The target is an ATPase from Caulobacterales.

Target sequence: MRQSDQPERATYATTVQRKSEREVTVSRTFEGPVRAVFDAWTRPELFKLWWAPKSMGAVLSGCEIDARTGGGYRITFGAGAESATFFGKYLEVTPPSRLVWTNEESADGPVTTVTFEDRGAQTLLVLSELHPAEPPAEAVEGMQVMMSEQFAQLDDLLASLPEPT

Starting minibinder sequence: LSEKYKSNQELKEAVIRLMKTRDRKELEEADKIITEAIKHAKYSGRYLQFLHFAQYAVRKTLKELQ

In silico complex, binder last:
């Protein structure tokens, strides 16, 4: 039987919801075990391959991640005077299931929580931003498109990784 | 200028459209609008990141056109 050229991976929806006045969540299923997805978020050599949206031509020029409770992260894209840097601290790192970090590049940045639920060969990821005040509806609506691209790039990364021995 | 893009979603959609252009004047307008949006973004982990990505893309294209 001839194998189809269609992707073998299911296409999963990226769902953005306002859970409360100050909390916005994004959920997405990924093909892959929970440890692979967690590593893609916590190892800088992996994170830098998928996080920057390719449609915007951006590539990370710096990616420092110390993924432990009390550790920090610093992510830079661009070079010289035109670089932008995002940074914060990990409030909680519980491998392979949970990350909590601050977004300190803005005085009013949210606290972000990512959970990784083991679904066997798949992982359900939920990202939550808890804002200090109610974010505008337009900011919530804009997240879905950018994160859909980032998460499609994460699909590609996960598909490229060797199977664990 | 700010009245032209009154919501964050409208700004994002406009920037995506404008990144397909190589018209210097349109790109300069986009950079000005994005710069103002960054100054006033106060609720915006992911949205602030988007604005910085968009500004990077616009400024990269402007440099290529010089």
């Amino acid at each position: 039987m001839r194998q189809s050229d269609q992707p073998e991976r299911a296409t999963y929806a990226t769902t953005v919801q306002r859970k409360s006045e100050r909390e916005v969540t994004v959920s997405r299923t990924f093909e892959g075990p929970v440890r692979a997805v967690f590593d893609a978020w916590t190892r800088p050599e992996l994170f830098k391959l998928w996080w920057a949206p390719k449609s915007m031509g951006a590539v990370l020029s710096g990616c420092e991640i110390d993924a432990r409770t009390g550790g920090g992260y610093r992510i830079t894209f661009g070079a010289g005077a035109e670089s932008a840097t995002f940074f914060g601290k990990y409030l909680e790192v519980t491998p392979p299931s949970r990350l909590v970090w601050t977004n300190e590049e803005s005085a009013d940045g949210p606290v972000t929580t990512v959970t990784f639920e083991d679904r066997g060969a798949q992982t359900l990821l939920v990202l939550s931003e808890l804002h200090p005040a109610e974010p505008p509806a337009e900011a919530v609506e804009g997240m879905q498109v950018m994160m859909s691209e980032q998460f499609a790039q994460l699909d590609d990364l996960l598909a490229s990784l060797p199977e664990p021995t | 200028l700010s009245e032209k893009y009154k919501s964050n979603q409208e700004l994002k959609e406009a920037v995506i459209r404008l990144m397909k252009t190589r018209d210097r004047k349109e790109l300069e307008e986009a950079d000005k609008i994005i710069t103002e949006a960054i100054k006033h973004a106060k609720y915006s982990g992911r949205y602030l990141q988007f604005l910085h990505f968009a500004q990077y893309a616009v400024r990269k294209t402007l440099k290529e056109l010089q």

Nothing here is measured: every structure and every outcome is a computed prediction.

## Mutant 1

Problem: How does the starting binder, the first reference, respond to p.Lys42Met with p.Phe53Arg?

Solution: The predicted effect is negative, and the mutant cannot be placed reliably on the target. Binder Lys42 only grazes target Asp108, but Phe53 sits among target Trp51, Ala52, Pro53, Met56, Ala58, Phe77 and Met146. A charge in this nonpolar pocket is the likelier cause, though neither replacement is tested alone.

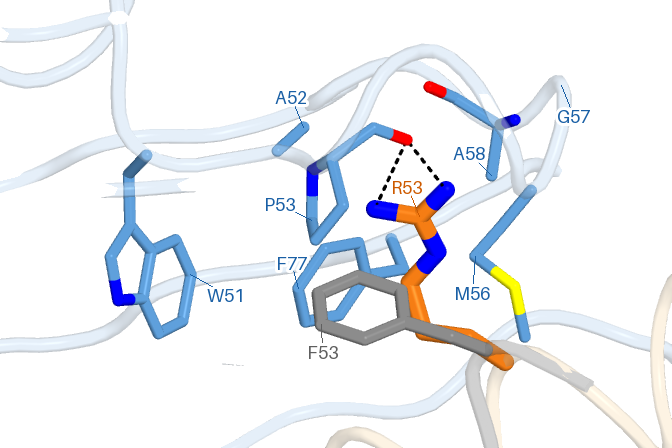
Binder p.Phe53Arg, with the old side chain gray, the new one orange, and target residues including Trp51, Met56 and Phe77 blue. Here and below, any dashes link polar atoms that lie close in one sampled model; the description keeps to bonds found in a majority of the models.

## Mutant 2

Problem: What comes of p.Ala41Ser with p.Tyr43Trp?

Solution: The mutant is about level by the score, so the reference stays. Binder position 41 makes no lasting contact in either form. Trp43 keeps the loop against target Pro135 and Pro136 and reaches Ala139, but loses a backbone hydrogen bond to target His131. Binder Asn8 gains one to target Glu141, so the changes may cancel.

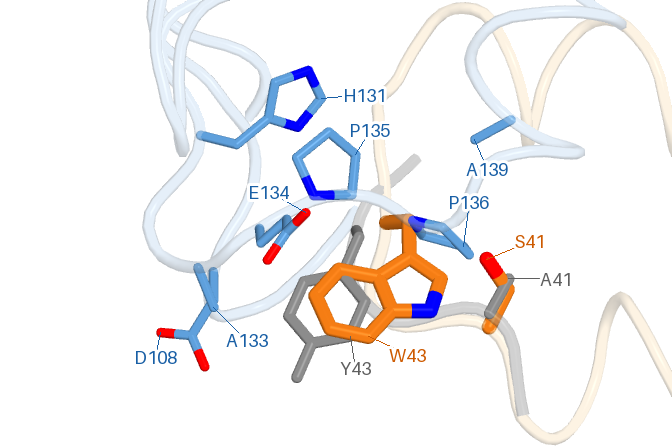
Binder p.Tyr43Trp and p.Ala41Ser, with target His131, Pro135, Pro136 and Ala139.

## Mutant 3

Problem: How do p.Gln9Ile and p.Tyr43Met fare together?

Solution: The calculation has no clear preference, and neither is kept. Binder position 9 gives up only a faint contact with target Glu138. Met43 retains the backbone hydrogen bond to target His131 and lies against target Asp108 and Pro132, suggesting that this loop position can do without an aromatic ring.

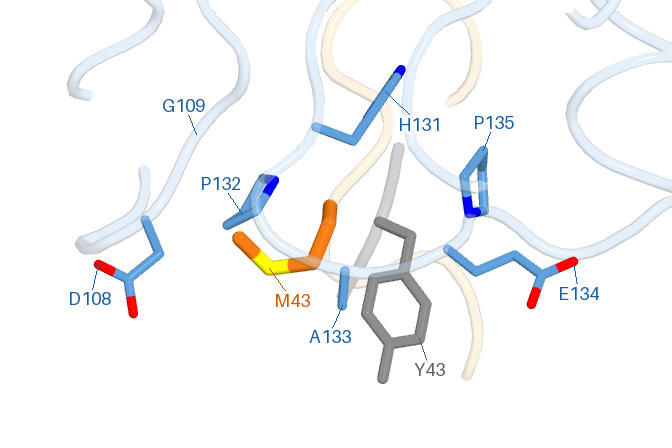
Binder p.Tyr43Met, with target Asp108, His131 and Pro132.

## Mutant 4

Problem: What happens with p.Lys42Leu and p.Phe53Asp?

Solution: The pair is disfavored by the calculation, which finds no dependable arrangement of the complex. Binder Phe53 fills the pocket around target Trp51 and Phe77, where aspartate would have to shed water without a charged partner. Together with mutant 1, this suggests that the pocket resists either charge, although position 42 changes both times.

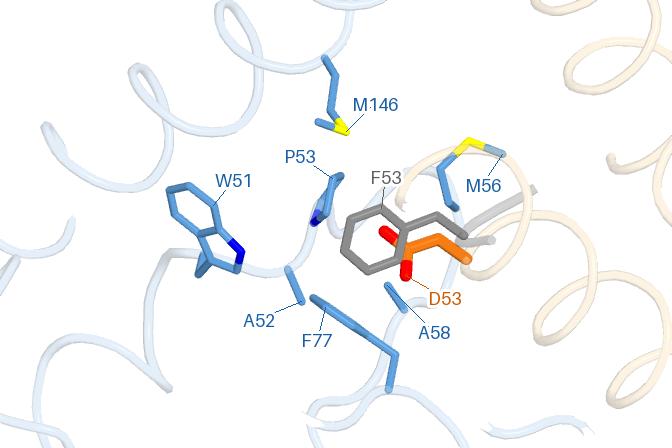
Binder p.Phe53Asp, with target Trp51, Met56, Phe77 and Met146.

## Mutant 5

Problem: Where does p.Asn8Glu with p.Lys42His rank?

Solution: The predicted effect is neutral, and the reference stands. Binder Glu8 rests against target Glu138 as asparagine does, while His42 merely brushes target Ser106 and Asp108. Binder Ser44 and Leu48 pick up contacts with target Glu105 and Phe86, respectively, to no evident benefit.

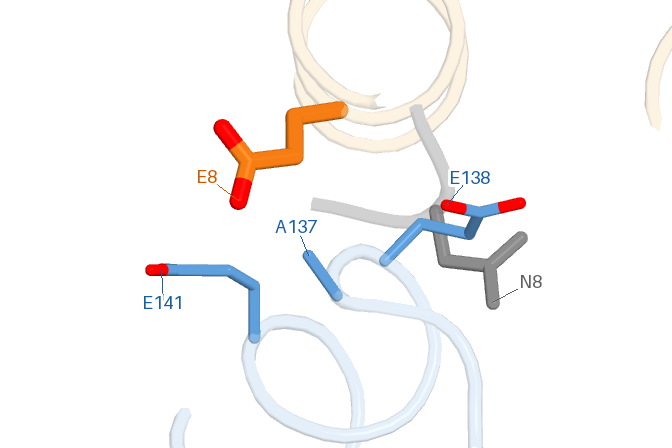
Binder p.Asn8Glu, with the old binder overlaid on the new pose, beside target Ala137, Glu138 and Glu141.

## Mutant 6

Problem: What do p.Ser7Tyr and p.Ala57Tyr do?

Solution: Predicted binding is essentially unchanged, and both are set aside. Binder position 7 has no steady partner before or after. Tyr57 meets target Met56 just as alanine does, so the larger ring seems to fit without finding anything new to hold.

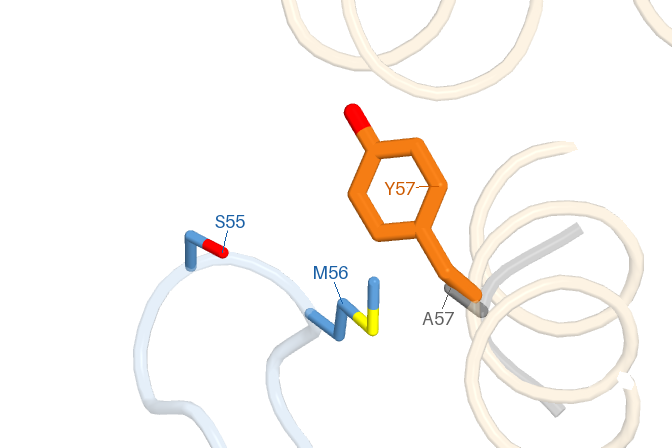
Binder p.Ala57Tyr, with target Ser55 and Met56.

## Mutant 7

Problem: How does p.Ser44Tyr with p.Arg46Tyr compare with the reference?

Solution: It is far superior by the score and becomes the reference. Binder Ser44 hardly reaches target His131, whereas Tyr44 lies against it and target Pro135, Pro136 and Ala139. Binder Tyr46 gives up arginine's salt bridge with target Glu129, but keeps the backbone hydrogen bond to it and the contacts with target Met143 and Met147, while adding Trp51, Leu127, Met146 and Gln150. Binder Asn8 and Gln9 also gain hydrogen bonds to target Glu141. Covering more nonpolar surface probably outweighs the lost charge pair, though each tyrosine's share is unknown.

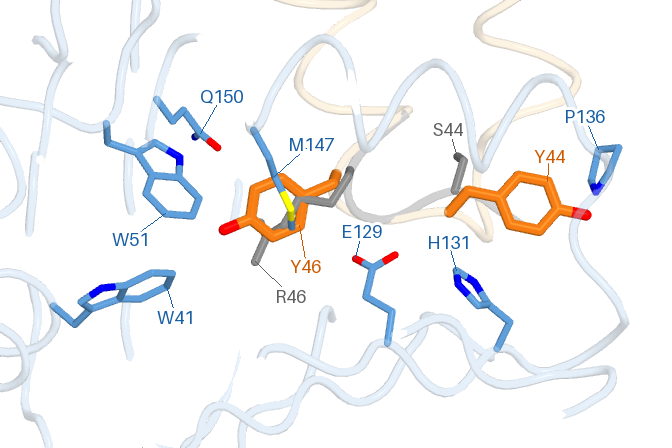
Binder p.Arg46Tyr and p.Ser44Tyr, with target Trp51, Glu129, His131, Pro136 and Met147.

## Mutant 8

Problem: What follows from p.Ser7Asn with p.His52Pro?

Solution: They are predicted to weaken binding greatly, and no trustworthy complex emerges. Binder Ser7 only skims target Glu141, but His52, in the third helix, rests on target Phe77, Ala84 and Phe86. Proline lacks the backbone amide hydrogen that a helix uses, so it plausibly both removes this packing and distorts the helix.

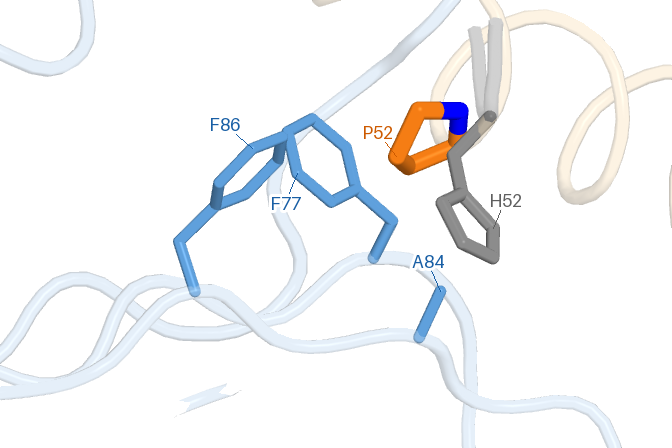
Binder p.His52Pro, with target Phe77, Ala84 and Phe86.

## Mutant 9

Problem: What is the effect of p.Leu1Asn with p.Ser7Arg?

Solution: The calculation strongly disfavors the mutant. Binder Leu1 leans on target Glu138 in the reference, but neither new residue holds a contact. Binder Asn8 also loses hydrogen bonds to target Glu138 and Glu141, which suggests that the start of the binder's first helix is less well seated.

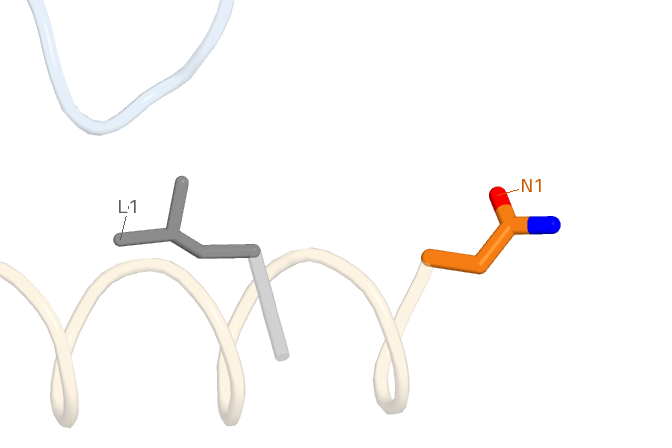
Binder p.Leu1Asn, with the old binder overlaid on the new pose and no target residue near enough to draw.

## Mutant 10

Problem: How does the binder take p.Gly45Tyr and p.Ala54Lys?

Solution: The result is far inferior by the score. Binder Tyr45 gains contacts with target Phe86, Asn103 and Pro110, and Lys54 presses on target Met56. Meanwhile binder Lys12, Lys42 and Tyr47 lose contacts with target Val145, Ser106 and Gly142, respectively. The loop may need glycine's flexibility, or a charge may sit poorly beside methionine; this pair cannot separate the two.

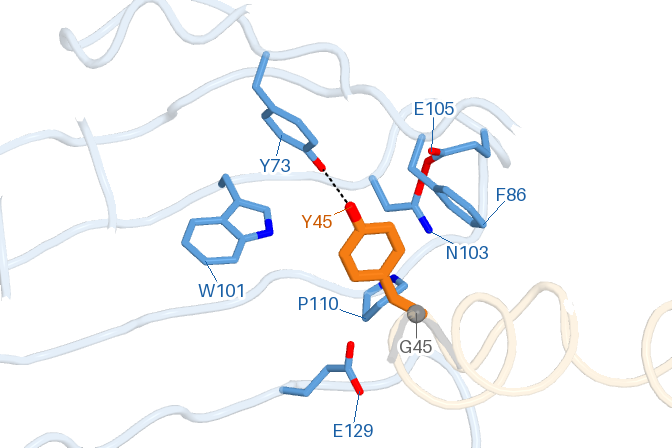
Binder p.Gly45Tyr, with target Phe86, Asn103 and Pro110.

## Mutant 11

Problem: What results from p.Tyr43Pro with p.Phe53Val?

Solution: The predicted effect is positive, and both enter the reference. Binder Pro43 keeps target Asp108 but leaves Pro132. Val53 holds target Pro53, Ala58 and Phe77, giving up Ala52 and Met146 while gaining Met56. Binder Tyr46 forms hydrogen bonds to target Trp101 and Thr112 but loses its backbone bond to Glu129. A smaller nonpolar residue apparently suffices in the pocket, and proline may stiffen the loop, but neither can be credited alone.

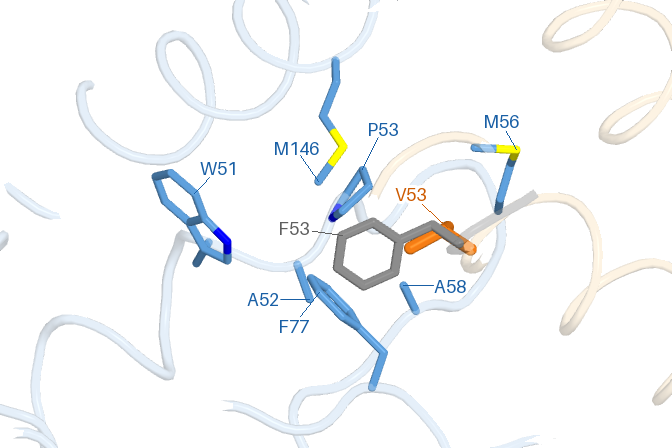
Binder p.Phe53Val, with target Pro53, Met56, Ala58 and Phe77.

## Mutant 12

Problem: How do p.Leu1Gln and p.Leu48Val perform?

Solution: Binding is predicted to weaken sharply. Binder Gln1 loses leucine's packing and backbone hydrogen bond with target Glu138, and the shorter Val48 scarcely reaches target Phe86. Binder Asn8 again loses hydrogen bonds, as in mutant 9. Leu1 may help position the first helix, though both mutants carry a second replacement.

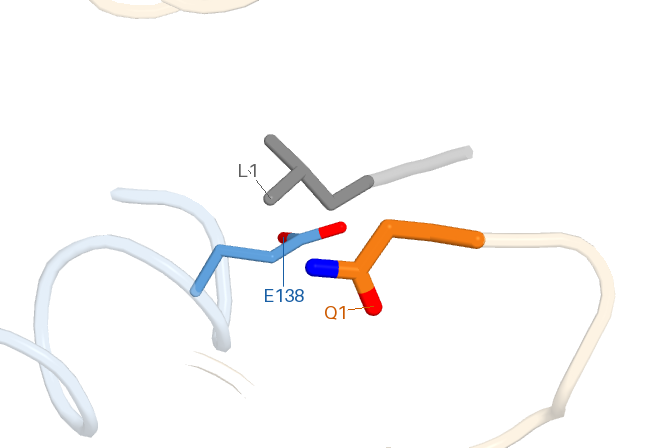
Binder p.Leu1Gln, with the old binder overlaid on the new pose, beside target Glu138.

## Mutant 13

Problem: What does the calculation make of p.Ile16Asn with p.Gln49Asp?

Solution: The pair is heavily disfavored. Binder Asn16 loses isoleucine's contact with target Ser55. Binder Gln49 hydrogen-bonds to target Trp51 and lies against Phe77, Phe86 and Met146; Asp49 keeps only Phe86 and brings its negative charge near target Glu105. The binder also shifts on the target, perhaps through repulsion and lost packing together.

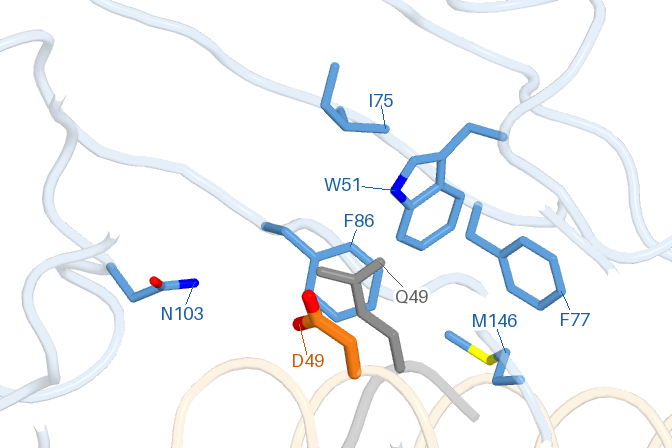
Binder p.Gln49Asp, with target Trp51, Phe77, Phe86 and Met146.

## Mutant 14

Problem: Where do p.Ile16Val and p.Ala54Leu leave the design?

Solution: It roughly ties by the score, so the reference is retained. Binder Val16 still meets target Ser55, and Leu54, like alanine, meets target Met56. Both positions appear to allow some change in size when the side chain stays nonpolar.

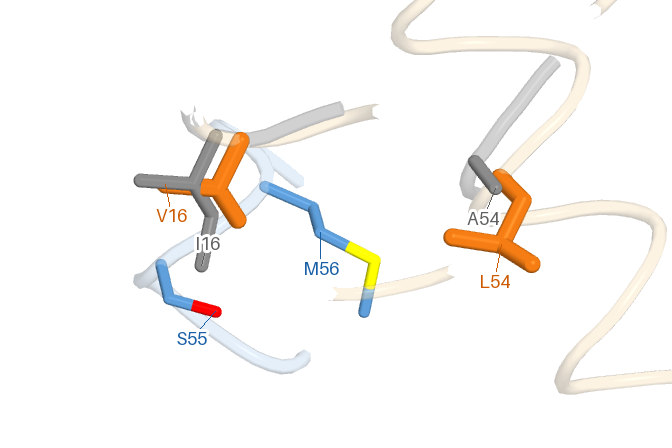
Binder p.Ile16Val and p.Ala54Leu, with target Ser55 and Met56.

## Mutant 15

Problem: What happens with p.Tyr46Ile and p.Tyr56Phe?

Solution: They are predicted to strengthen binding, and this mutant becomes the reference. Binder Ile46 lacks tyrosine's hydrogen bonds to target Trp101 and Thr112, but keeps target Trp51, Met143 and Met147, adds Leu127 and Met146, and restores the backbone bond to Glu129. Binder Phe56 touches target Gly78 and Glu82 as tyrosine does. A branched hydrocarbon plausibly suits the methionine-rich patch, although removing the hydroxyl at position 56 may also contribute.

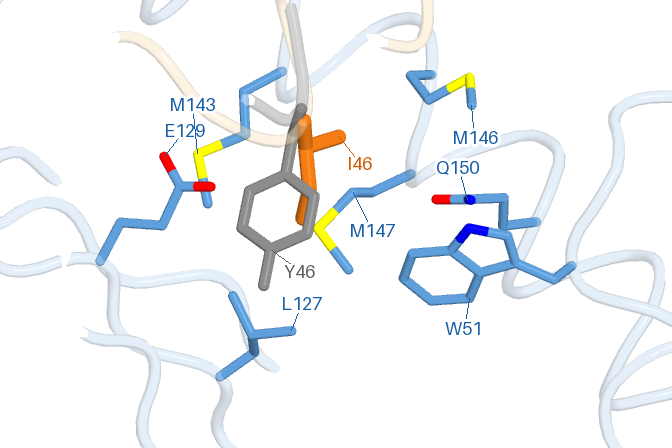
Binder p.Tyr46Ile, with target Trp51, Leu127, Met143, Met146 and Met147.

## Mutant 16

Problem: How does p.Ile16His with p.Lys63Tyr compare?

Solution: The predicted effect is strongly negative. Binder His16 does not keep isoleucine's contact with target Ser55, and uncharged Tyr63 loses lysine's packing and salt bridge with target Glu82. Binder Asn8 also loses its hydrogen bonds to target Glu138 and Glu141. Either replacement, or both, could be responsible.

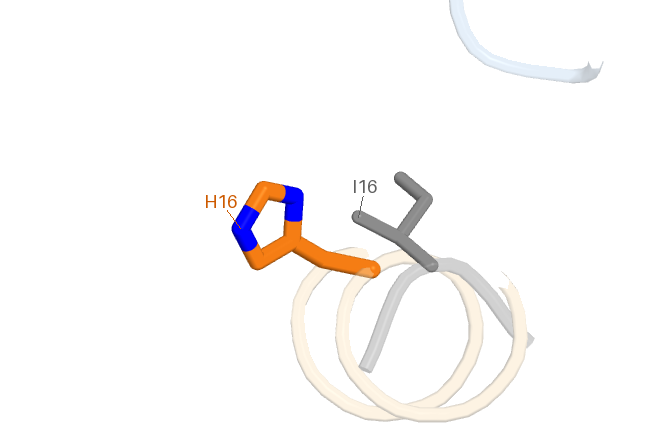
Binder p.Ile16His, with the old binder overlaid on the new pose and no target residue within drawing range.

## Mutant 17

Problem: What comes of p.Gln9Ser with p.Gly45Ser?

Solution: This mutant is inferior by the score. Binder Ser45 gains hydrogen bonds to target Asn103 and Glu105, but position 9 loses its backbone bond to target Glu141. Binder Ile46 and His52 also slip from target Leu127 and Phe86, respectively. As in mutant 10, a side chain at position 45 may gain local contacts at the expense of the wider fit.

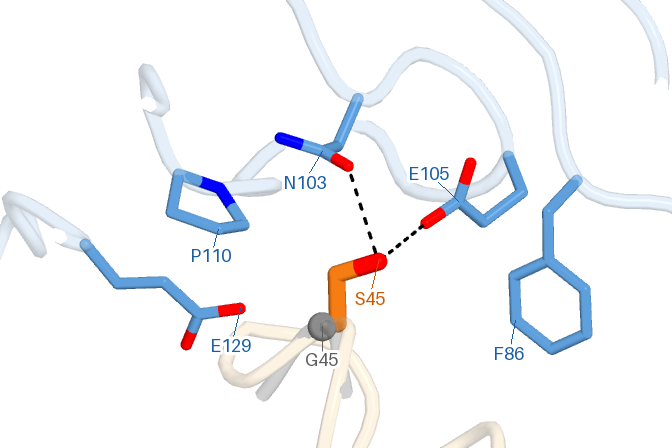
Binder p.Gly45Ser, with target Asn103, Glu105 and Pro110.

## Mutant 18

Problem: How do p.Gln9Ile and p.Pro43Ala fare?

Solution: The calculation disfavors them by a wide margin. Binder position 9 loses its backbone hydrogen bond to target Glu141, and Ala43 trades proline's contact with target Asp108 for a glancing one with Ser106. Ile9 is tolerated in mutant 3, where the reference lacks that bond, so context may matter. These modest contact changes do not fully explain so large a drop.

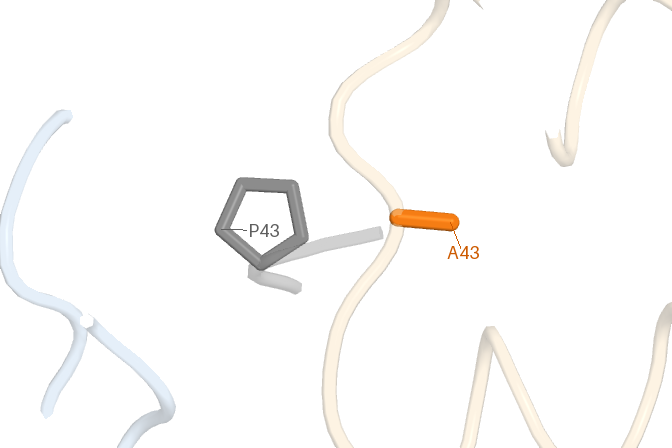
Binder p.Pro43Ala, with the old binder overlaid on the new pose and no target residue close enough to show.

## What the target wants

The best design is mutant 15, far superior to the start by the score and with a confidently predicted interface. Relative to the start, it carries p.Tyr43Pro, p.Ser44Tyr, p.Arg46Ile, p.Phe53Val and p.Tyr56Phe.

Final sequence: LSEKYKSNQELKEAVIRLMKTRDRKELEEADKIITEAIKHAKPYGIYLQFLHVAQFAVRKTLKELQ

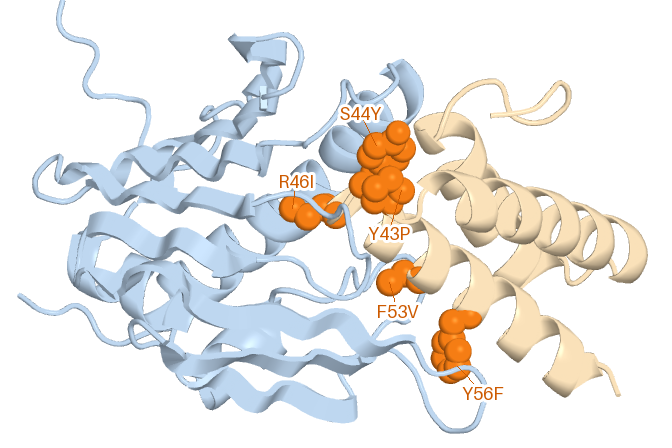
The whole final complex, with the target pale blue, the binder pale orange and side chains that differ from the start as orange spheres.

The predictions favor a largely nonpolar face on the binder's third helix. Ile46 meets the target's Trp51 and methionine patch, Val53 occupies the pocket by target Met56 and Phe77, and Phe50 covers target Met56, Val145 and Met146. Binder Leu48 and His52 rest on target Phe86, while neutral Gln49 hydrogen-bonds to target Trp51. Farther along, aromatic Phe56 and positive Lys63 meet target Glu82.

In the binder's preceding loop, the favored combination is Pro43, an aromatic Tyr44 against target Pro135 and Pro136, and Gly45. Near the binder's beginning, the predictions favor keeping Leu1, the hydrogen bonds from Asn8 and Gln9 to target Glu141, and a branched nonpolar residue at position 16.

Because replacements come in pairs, the cautions about single binder positions are inferences. The predictions argue against a charge at 53, aspartate at 49, proline at 52, a side chain at 45, polar residues at 1 or 16, and losing the salt bridge at 63.